# Substitutions in an antibody Fv against a winged helix-turn-helix regulator

The target is a winged helix-turn-helix transcriptional regulator from Bacillota.

Target sequence: MTDTVTDHFDERELQVLKLLADDPVYTSFVLAEKLSLIRKTIALRLKSLKEKGLIERIGSDRKGYWNIK

Starting Fv, numbered sequentially along each chain: VH: EVQLVESGGGLVQPGRSLRLSCTASGFTDRFQITDWVRQAPGKGLEWVAEIVSVRGVYHTEYAESVKGRFTISRDDSKSIVYLQMNSLRTEDTALYYCTRTRNEYTGGRYRRRDPVWGKGTTVTVSS VL: DIQMTQSPSSVSASVGDRVTITCRASQSIGNNLNWYQQKPGKAPKLLIYKASNLQSGVPSRFSGSGSGTDFTLTISSLQPEDFASYFCQQAFLFTITFGGGTKVEME

A model of the two together, with the target as the first chain:
Amino acid sequence: MTDTVTDHFDERELQVLKLLADDPVYTSFVLAEKLSLIRKTIALRLKSLKEKGLIERIGSDRKGYWNIK
Amino acid sequence: EVQLVESGGGLVQPGRSLRLSCTASGFTDRFQITDWVRQAPGKGLEWVAEIVSVRGVYHTEYAESVKGRFTISRDDSKSIVYLQMNSLRTEDTALYYCTRTRNEYTGGRYRRRDPVWGKGTTVTVSS
Amino acid sequence: DIQMTQSPSSVSASVGDRVTITCRASQSIGNNLNWYQQKPGKAPKLLIYKASNLQSGVPSRFSGSGSGTDFTLTISSLQPEDFASYFCQQAFLFTITFGGGTKVEME
């Protein structure tokens, strides 16, 4: 069961994670532009990272940031 | 006082293997980006490999010139990042650095810390 | 991989000169470009991050500009300690590429 965490990352999730490490206040709009993806796809990746316990939202949806746990 | 120290370099024949170590001390951040960067004598810098780690999850990337031959890995209990170099070629001859870059977000402001570099370890591949 | 073309490969200059070094990326990298200085026998030192932000402790005579594919490092008035090699570095997404370097030498 412990091996599933390292095996579950897809390329886009890791790209989002690295971008948030570079700037934790990037919005889904900025992330979408940097990755050439639509915002819905970014939202799904953020949700997946959050469900995996890798990021958490600190503060409000509009003025907060993503903390890497 | 953070520090990175590389070791394991040496003189080897083409086709042989070496394992480099990057020993980290003084780092407290859970998120870590560690890179190997090499510099051939009298030449520029060349990125080799990266390992990104957070909470036991990690991802690795490789330069095309080393993909399939080199493996970056880590041992968190020893605070070491490894570079296993197989099927070495003369063009792999270089000074190998490890480096870490961290960014800091405090009070709503982003702040860039200086990257940490080791002194490097020399790998010489020749017949 | 994103290729970084840096020019010139070397420049001879005198103290007080304005020195301009350029990098071109093979595809847009936004502002994800850093500039490093390296002196012989030393590890690289970060000068500029995200194309135009001066790293703490770096003199204001250093400046960076550009976005997308074309980037410039400028030293407005060269000082004796600035004779060194300079490298651009892209860090867009998961790939990292350095430019070939520019050696700034005393004329």
């Amino acid at each position: 069961m412990t091996d599933t965490v390292t095996d579950h990352f897809d390329e886009r999730e890791l790209q989002v994670l690295k971008l948030l490490a570079d700037d934790p206040v990037y919005t889904s709009f900025v992330l979408a532009e940097k990755l050439s993806l639509i915002r819905k796809t970014i939202a799904l990746r953020l949700k997946s990272l959050k469900e995996k316990g890798l990021i958490e939202r600190i503060g409000s949806d509009r003025k907060g940031y993503w903390n890497i746990k | 006082e953070v520090q990175l120290v590389e070791s394991g370099g040496g003189l080897v024949q083409p086709g042989r293997s070496l394992r480099l170590s990057c020993t980290a001390s003084g780092f407290t951040d859970r998120f870590q980006i560690t890179d190997w960067v090499r510099q051939a004598p009298g030449k520029g810098l060349e990125w080799v490999a990266e390992i990104v780690s957070v909470r036991g999850v990690y991802h690795t990337e490789y330069a095309e010139s080393v993909k399939g031959r080199f493996t970056i890995s880590r041992d968190d209990s020893k605070s070491i990042v490894y570079l296993q170099m197989n099927s070495l070629r003369t063009e792999d001859t270089a000074l190998y650095y490890c480096t870490r870059t961290r960014n800091e977000y405090t009070g709503g402001r982003y702040r860039r810390r200086d990257p940490v570099w080791g002194k490097g370890t020399t790998v010489t591949v020749s017949s | 991989d994103i290729q970084m073309t840096q020019s010139p490969s070397s420049v001879s200059a005198s103290v007080g000169d304005r020195v301009t070094i350029t990098c071109r990326a093979s595809q847009s990298i936004g502002n994800n470009l850093n500039w490093y200085q390296q002196k012989p026998g030393k590890a690289p030192k970060l000068l500029i991050y995200k194309a135009s932000n001066l790293q703490s402790g770096v003199p204001s005579r250093f400046s960076g500009s550009g976005s997308g594919t074309d980037f410039t490092l400028t030293i407005s008035s060269l000082q004796p300690e600035d004779f060194a090699s300079y490298f651009c570095q892209q860090a867009f997404l998961f790939t990292i590429t350095f430019g070939g370097g520019t050696k700034v030498e005393m004329e």

All structures and outcomes here are computed predictions, and none has been tested in the laboratory.

## Step 1: heavy-chain F31Y and Y105M

Heavy-chain F31Y with Y105M is inferior by the score, so the starting design remains the incumbent. In that design, heavy-chain F31 rests against target A21 and I68, and heavy-chain Y105 against target P24, V25 and Y65. The variant cannot be placed reliably. A hydroxyl added beside nonpolar residues or the loss of a ring could each be responsible.

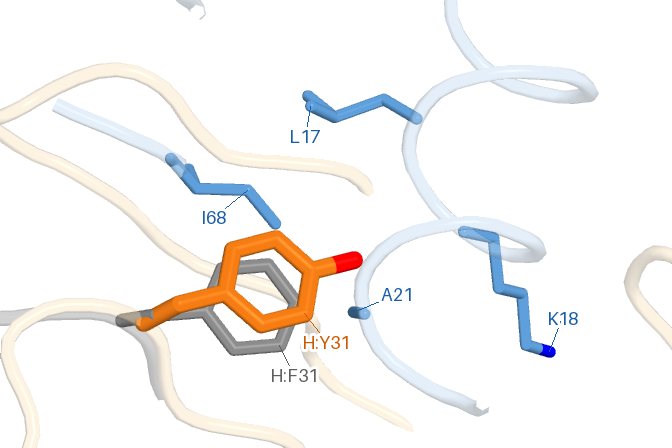
Heavy-chain F31Y, with the old side chain in gray, the new one in orange, and target L17, K18, A21 and I68 in blue. Here and below, any dashes link polar atoms that lie close in one sampled model; the text follows the consensus of the predictions, so the two can differ.

## Step 2: light-chain N31D and L93I

With light-chain N31D and L93I, predicted binding is reduced, and neither is kept. Light-chain N31 has no consistent partner in the incumbent, and L93 only grazes target K18 and L19. The variant has no dependable binding mode, which these marginal contacts do not explain.

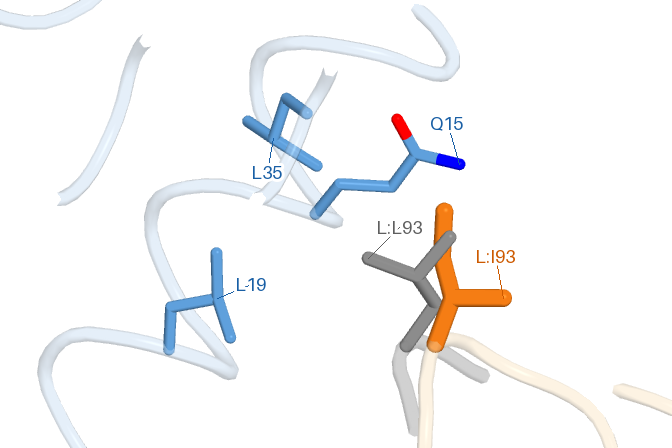
Light-chain L93I, overlaid on the incumbent's pose, with target Q15, L19 and L35.

## Step 3: heavy-chain Y105F and light-chain K50L

Heavy-chain Y105F with light-chain K50L is computed to be unfavorable, and the incumbent stands. Light-chain K50 forms salt bridges with target D22 and D23 and a hydrogen bond with Y26, none of which leucine can supply. Heavy-chain Y105F removes a hydroxyl from the ring beside target P24, V25 and Y65. The lost charge is a plausible cause, but the substitutions are not separated and the variant's placement is uncertain.

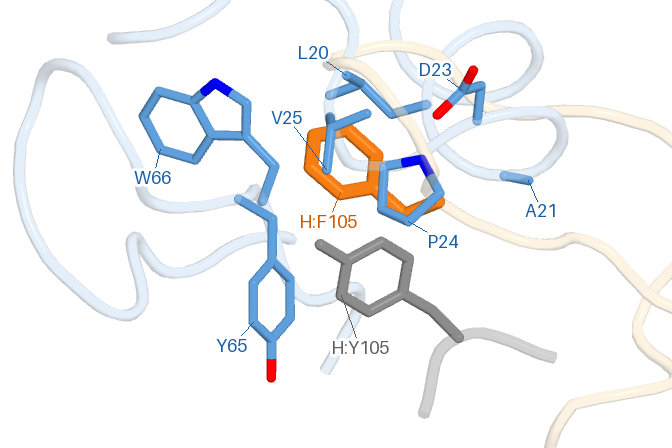
Heavy-chain Y105F, overlaid on the incumbent's pose, with target L20, A21, D23, P24, V25, Y65 and W66.

## Step 4: heavy-chain V57M and light-chain F92M

Predicted binding is essentially unchanged by heavy-chain V57M and light-chain F92M, which are not retained. The longer heavy-chain residue keeps target F9 as a partner and exchanges V5 for D7. The light-chain methionine gives up the phenylalanine's contact with target K34.

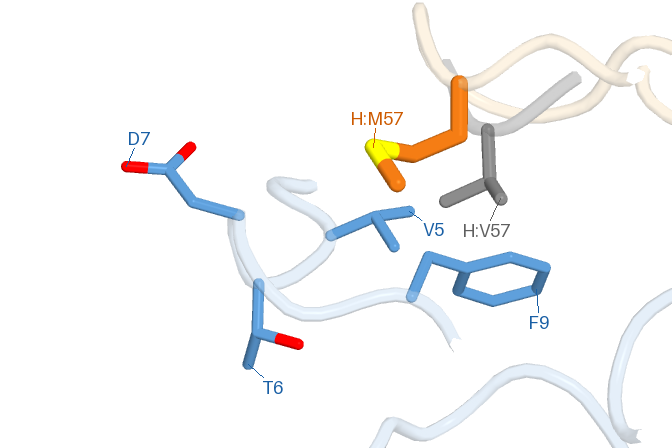
Heavy-chain V57M with target V5, T6, D7 and F9, the old binder overlaid on the new pose.

## Step 5: heavy-chain F31I and V54Y

The variant carrying heavy-chain F31I and V54Y is far superior by the score and becomes the incumbent. In CDR-H1, isoleucine preserves the contacts with target A21 and I68 and adds L17. In CDR-H2, valine scarcely reaches target L17 and L54, whereas tyrosine lies against both, along with F9, L14 and I68. Heavy-chain R30, I33 and V52 gain contacts with target K69, K18 and L14 respectively, while heavy-chain H59 leaves target L14. Fuller coverage of this hydrophobic patch probably underlies the gain, although neither substitution can be credited alone.

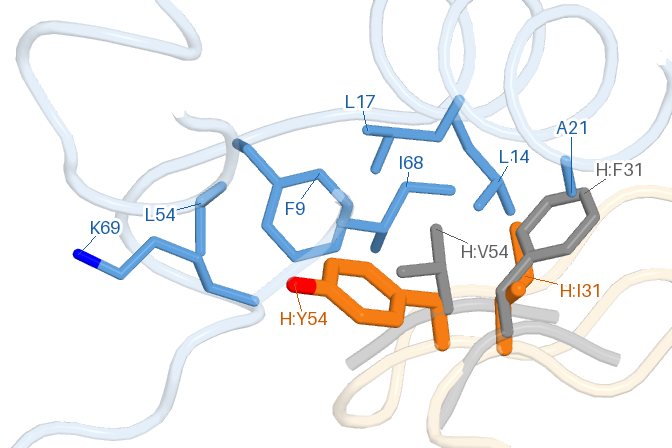
Heavy-chain V54Y and F31I with target F9, L14, L17, A21, L54, I68 and K69, the old binder overlaid on the new pose.

## Step 6: heavy-chain I31L and Y58T

Heavy-chain I31L and Y58T leave predicted binding about the same, and the incumbent is kept. Leucine only brushes target L17, A21 and I68, where isoleucine sits closely. Heavy-chain position 58 stays at the margin of target E11 and L14. New light-chain contacts with target Y26 and K34 may offset the looser fit.

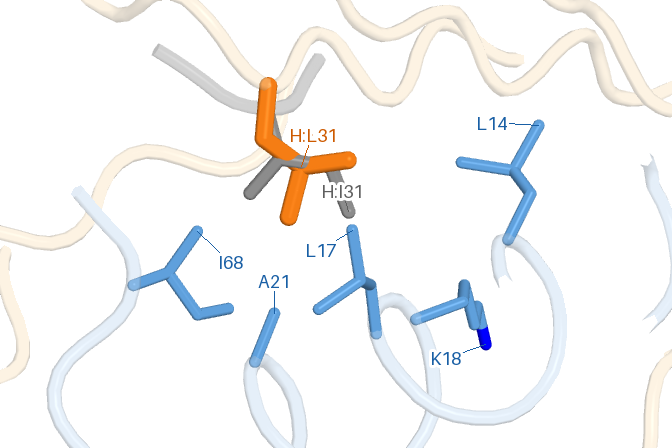
Heavy-chain I31L with target L14, L17, K18, A21 and I68.

## Step 7: heavy-chain Y58S and light-chain A91S

Heavy-chain Y58S with light-chain A91S is computed to be roughly neutral and is not adopted. Before and after, the heavy-chain residue only skims target E11 and L14, and the light-chain residue target K34. Both positions appear peripheral enough to accept a small polar side chain.

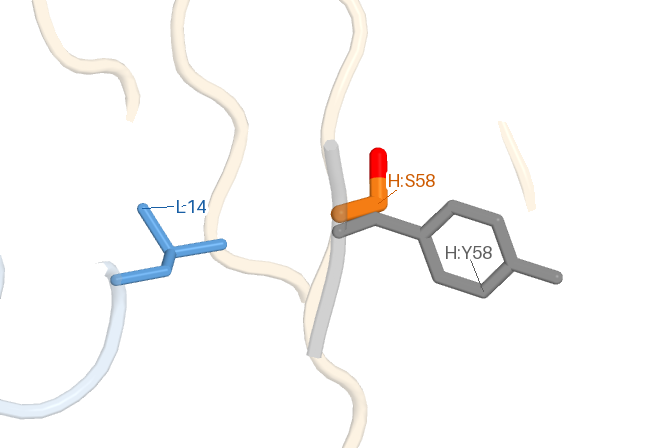
Heavy-chain Y58S beside target L14.

## Step 8: heavy-chain R55Y and Y105L

By the score, heavy-chain R55Y with Y105L is about level with the incumbent, which stays. Heavy-chain R55 lies along target F9 and L54 and hydrogen-bonds to the K69 backbone; tyrosine retains only the L54 contact. Heavy-chain Y105L loses contact with target Y65. These losses are tolerated, perhaps helped by a new hydrogen bond from light-chain K50 to target Y26.

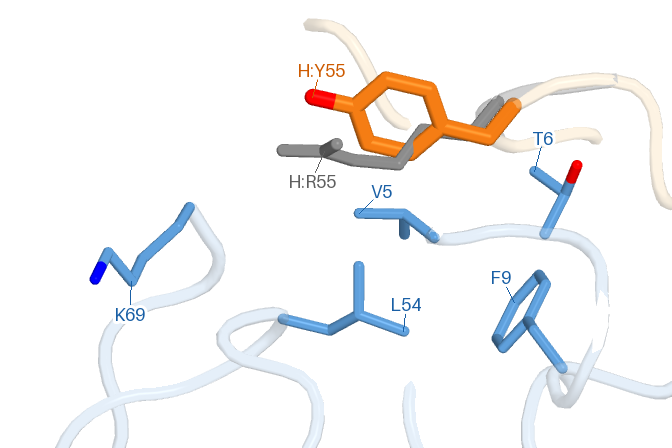
Heavy-chain R55Y with target V5, T6, F9, L54 and K69.

## Step 9: heavy-chain I33D and light-chain F92I

After heavy-chain I33D and light-chain F92I, predicted binding is sharply reduced, and both are discarded. Aspartate replaces packing against target K18 with a salt bridge, but also brings its negative charge close to target D22. The light-chain isoleucine loses the phenylalanine's contacts with target E33 and K34, including a backbone hydrogen bond to K34. Repulsion, the cost of burying a charge and the lost light-chain contacts may together outweigh the salt bridge.

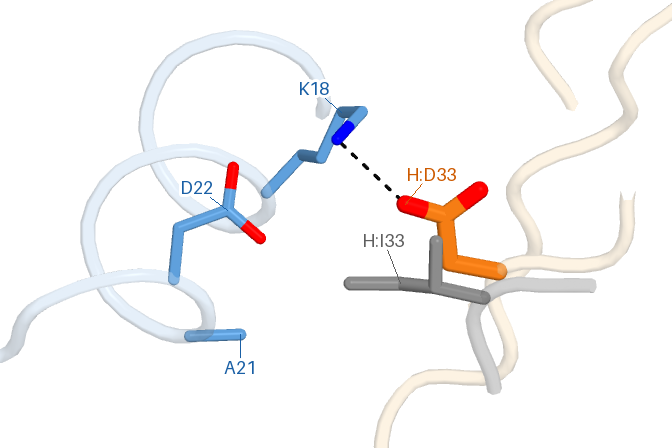
Heavy-chain I33D with target K18, A21 and D22.

## Step 10: heavy-chain Y54L and light-chain F94H

Heavy-chain Y54L with light-chain F94H leaves predicted binding nearly unchanged and is not carried forward. Of the tyrosine's hydrophobic partners, leucine keeps only target F9. Light-chain F94 covers target Q15, K18, L19 and L35, whereas histidine merely grazes K18. Heavy-chain R112 gains a salt bridge with target D22, but the contacts do not fully explain why so much lost packing costs so little.

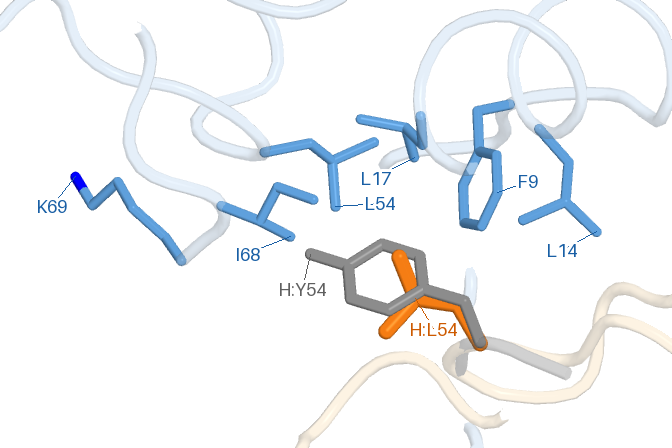
Heavy-chain Y54L with target F9, L14, L17, L54, I68 and K69.

## Step 11: heavy-chain V52E and R55G

Heavy-chain V52E with R55G is computed to be strongly unfavorable and is rejected. No reliable complex emerges, so any explanation rests on the incumbent. There heavy-chain V52 sits against target L14 and K18, where glutamate might have to bury its charge. Glycine removes the side chain that reaches target F9, L54 and K69, and may also loosen CDR-H2.

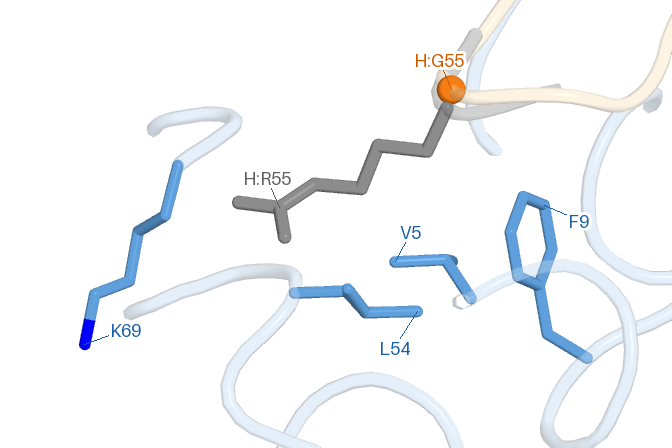
Heavy-chain R55G, overlaid on the incumbent's pose, with target V5, F9, L54 and K69.

## Step 12: heavy-chain V52E and N103Q

Paired with heavy-chain N103Q, V52E gives a variant far inferior by the score, and the incumbent holds. Heavy-chain N103 in CDR-H3 hydrogen-bonds to the backbone of target A21; the variant is too uncertainly placed to show whether glutamine does so. Two large losses sharing V52E suggest that glutamate suits the site beside target L14 poorly, despite the nearby positive charge of K18.

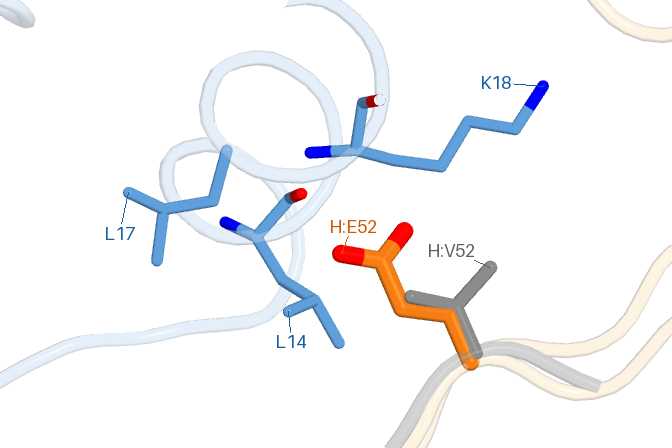
Heavy-chain V52E, overlaid on the incumbent's pose, with target L14, L17 and K18.

## Step 13: heavy-chain Y54V and Y105V

With heavy-chain Y54V and Y105V, predicted binding is reduced, so neither is kept. Heavy-chain V54 meets target F9 and L14 but falls short of L17, L54 and I68, while heavy-chain V105 still contacts target Y65. Heavy-chain R55 also loses its hydrogen bond to target K69. Thinner coverage of the patch may contribute, although leucine at position 54 loses similar contacts without a net penalty.

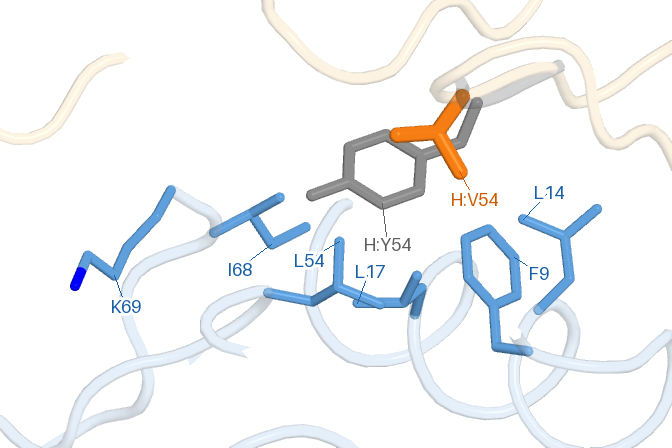
Heavy-chain Y54V with target F9, L14, L17, L54, I68 and K69.

## Step 14: heavy-chain T101K and light-chain L93N

Heavy-chain T101K with light-chain L93N is computed to be favorable, and the variant becomes the incumbent. The threonine has no stable partner, whereas lysine forms a salt bridge with target D22, albeit near the like charge of K18. In CDR-L3, leucine hardly meets target K34. Asparagine hydrogen-bonds to that residue's backbone and, through its own backbone, to target K18. Either set of new polar contacts could account for the gain.

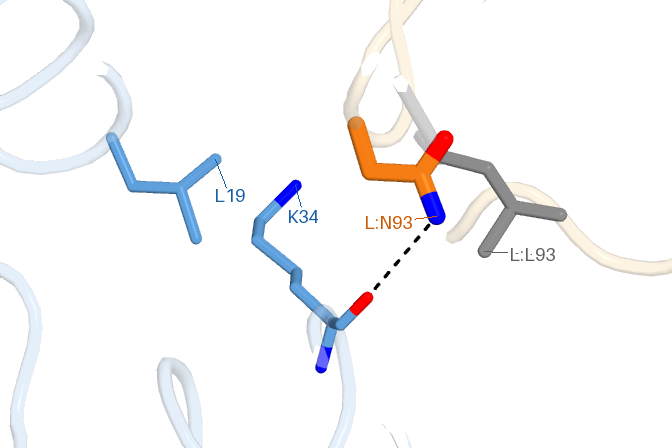
Light-chain L93N with target L19 and K34.

## Step 15: heavy-chain N103Q and light-chain F92Y

With heavy-chain N103Q and light-chain F92Y, predicted binding is improved, and both enter the incumbent. The longer glutamine settles against target A21, which asparagine by now only brushes. Tyrosine preserves the phenylalanine's packing and backbone hydrogen bond with target K34, so the contacts reveal no role for its hydroxyl. The presence of N103Q in a favorable pair further implicates heavy-chain V52E in step 12.

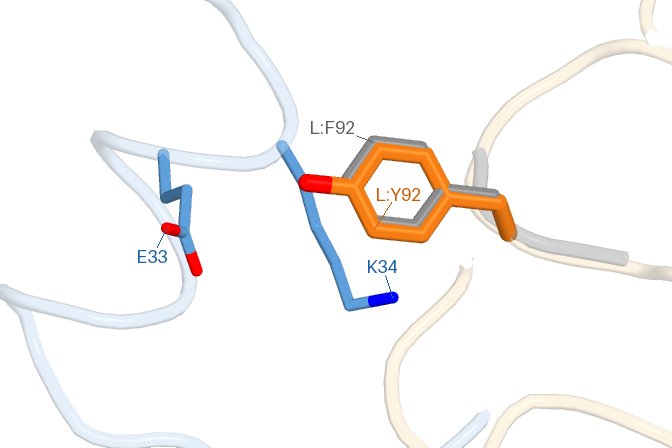
Light-chain F92Y with target E33 and K34.

## Step 16: heavy-chain V52Q and R55M

Heavy-chain V52Q with R55M is far inferior by the score and is set aside. Glutamine keeps the valine's contacts with target L14 and K18, but methionine loses target F9 and the K69 hydrogen bond and scarcely reaches L54. Heavy-chain R30 also loses its hydrogen bonds to target N67 and I68. Since glutamine is uncharged, size or polarity may be the difficulty at heavy-chain position 52, though R55M may share the blame.

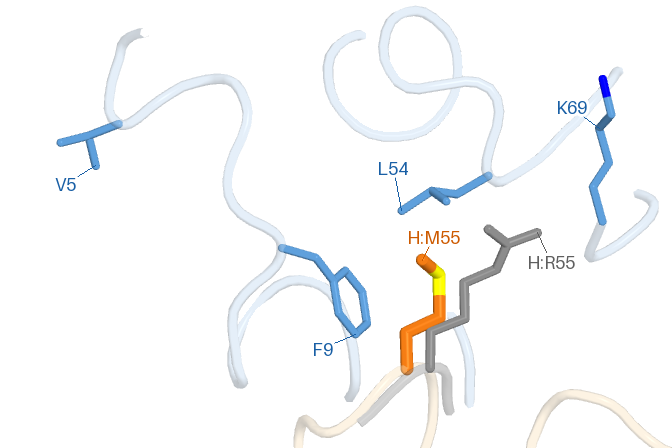
Heavy-chain R55M with target V5, F9, L54 and K69.

## Step 17: heavy-chain R55K and light-chain N32H

Heavy-chain R55K and light-chain N32H are together computed to be unfavorable, leaving the incumbent in place. Lysine conserves the charge and the contacts with target F9 and L54, but not the hydrogen bond to K69. In CDR-L1, asparagine hydrogen-bonds to target Y26 and K34; histidine lies against both but bonds only to K34. Light-chain K50 also loses its bond to target Y26, and heavy-chain R30 its bond to target N67. These losses plausibly outweigh a new backbone bond from light-chain A91 to target K34.

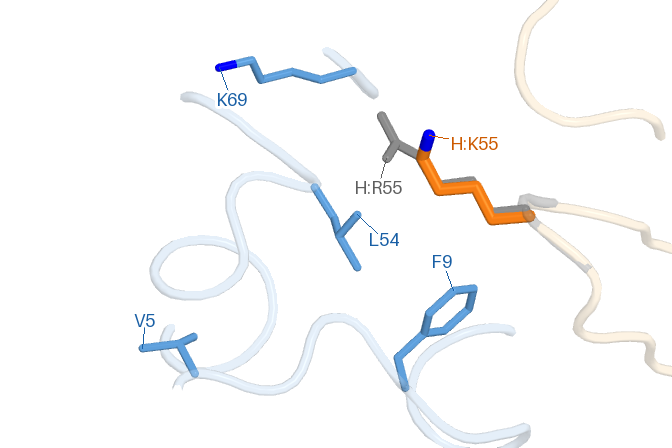
Heavy-chain R55K with target V5, F9, L54 and K69.

## Step 18: heavy-chain G56I and Y105T

Following heavy-chain G56I and Y105T, predicted binding is reduced, and the incumbent is retained. Glycine lightly touches target T6, whereas isoleucine reaches D3. Threonine keeps the tyrosine's contact with target Y65 but not N67. Heavy-chain R30 again loses its bonds to target N67 and I68, and heavy-chain Y54 leaves target L14. A branched residue in place of glycine may strain CDR-H2, but its effect is not isolated.

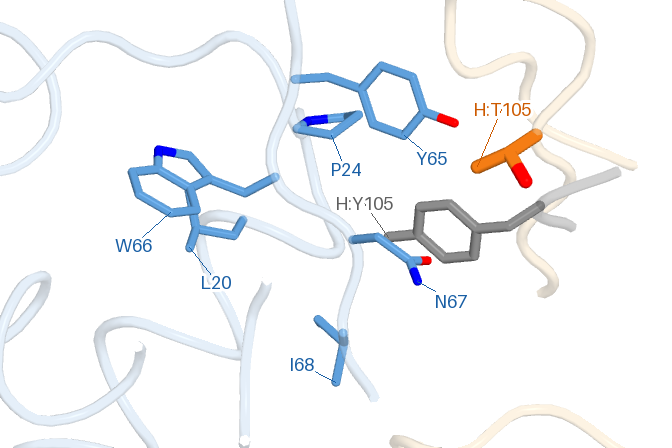
Heavy-chain Y105T with target L20, P24, Y65, W66, N67 and I68.

## The design with heavy-chain F31I, V54Y, T101K and N103Q and light-chain F92Y and L93N

The incumbent from step 15 ranks highest in the series. It is far superior to the starting design by the score, and its interface is predicted with confidence.

Final sequence: VH: EVQLVESGGGLVQPGRSLRLSCTASGFTDRIQITDWVRQAPGKGLEWVAEIVSYRGVYHTEYAESVKGRFTISRDDSKSIVYLQMNSLRTEDTALYYCTRKRQEYTGGRYRRRDPVWGKGTTVTVSS VL: DIQMTQSPSSVSASVGDRVTITCRASQSIGNNLNWYQQKPGKAPKLLIYKASNLQSGVPSRFSGSGSGTDFTLTISSLQPEDFASYFCQQAYNFTITFGGGTKVEME

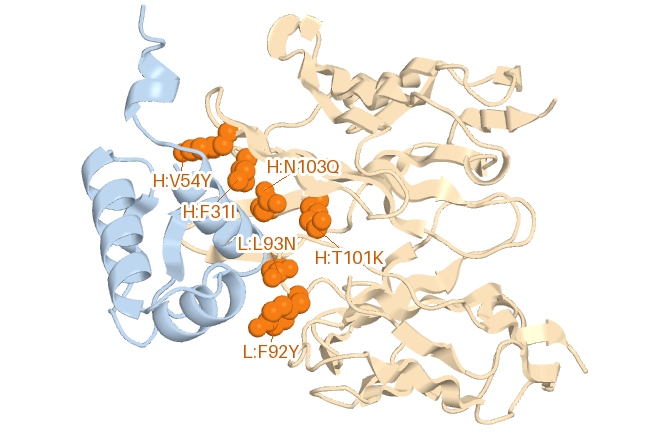
The final complex, with the target in pale blue, the binder in pale orange, and side chains that differ from the start as orange spheres.

The predictions favor a binder that covers the hydrophobic surface of target F9, L14, L17, A21, L54 and I68. Heavy-chain I31 and Y54 do this together with V52 and V57, although leucine is tolerated at either 31 or 54 in the pairs tried. Target K18 is enclosed by nonpolar heavy-chain I33 and V52 and light-chain F94, while heavy-chain E50 meets its charge.

Around this core, the favored design hydrogen-bonds to the target's backbone: heavy-chain R30, R55 and R112 to target I68, K69 and D22 respectively, and light-chain N93 to target K34. Light-chain N32 and K50 bond to target Y26, with the lysine also pairing with target D23. Aromatic light-chain Y92 rests against target K34, heavy-chain Y105 and Y110 against target Y65, and heavy-chain Q103 reaches target A21. Heavy-chain K101 lacks its salt bridge in the final model, so its value is uncertain.

The predictions argue against longer polar residues at heavy-chain 52 and, more tentatively, against an acid at heavy-chain 33, bulk at heavy-chain 56, and loss of the polar contacts of light-chain N32 and K50. Because every step pairs substitutions, each of these preferences remains an inference.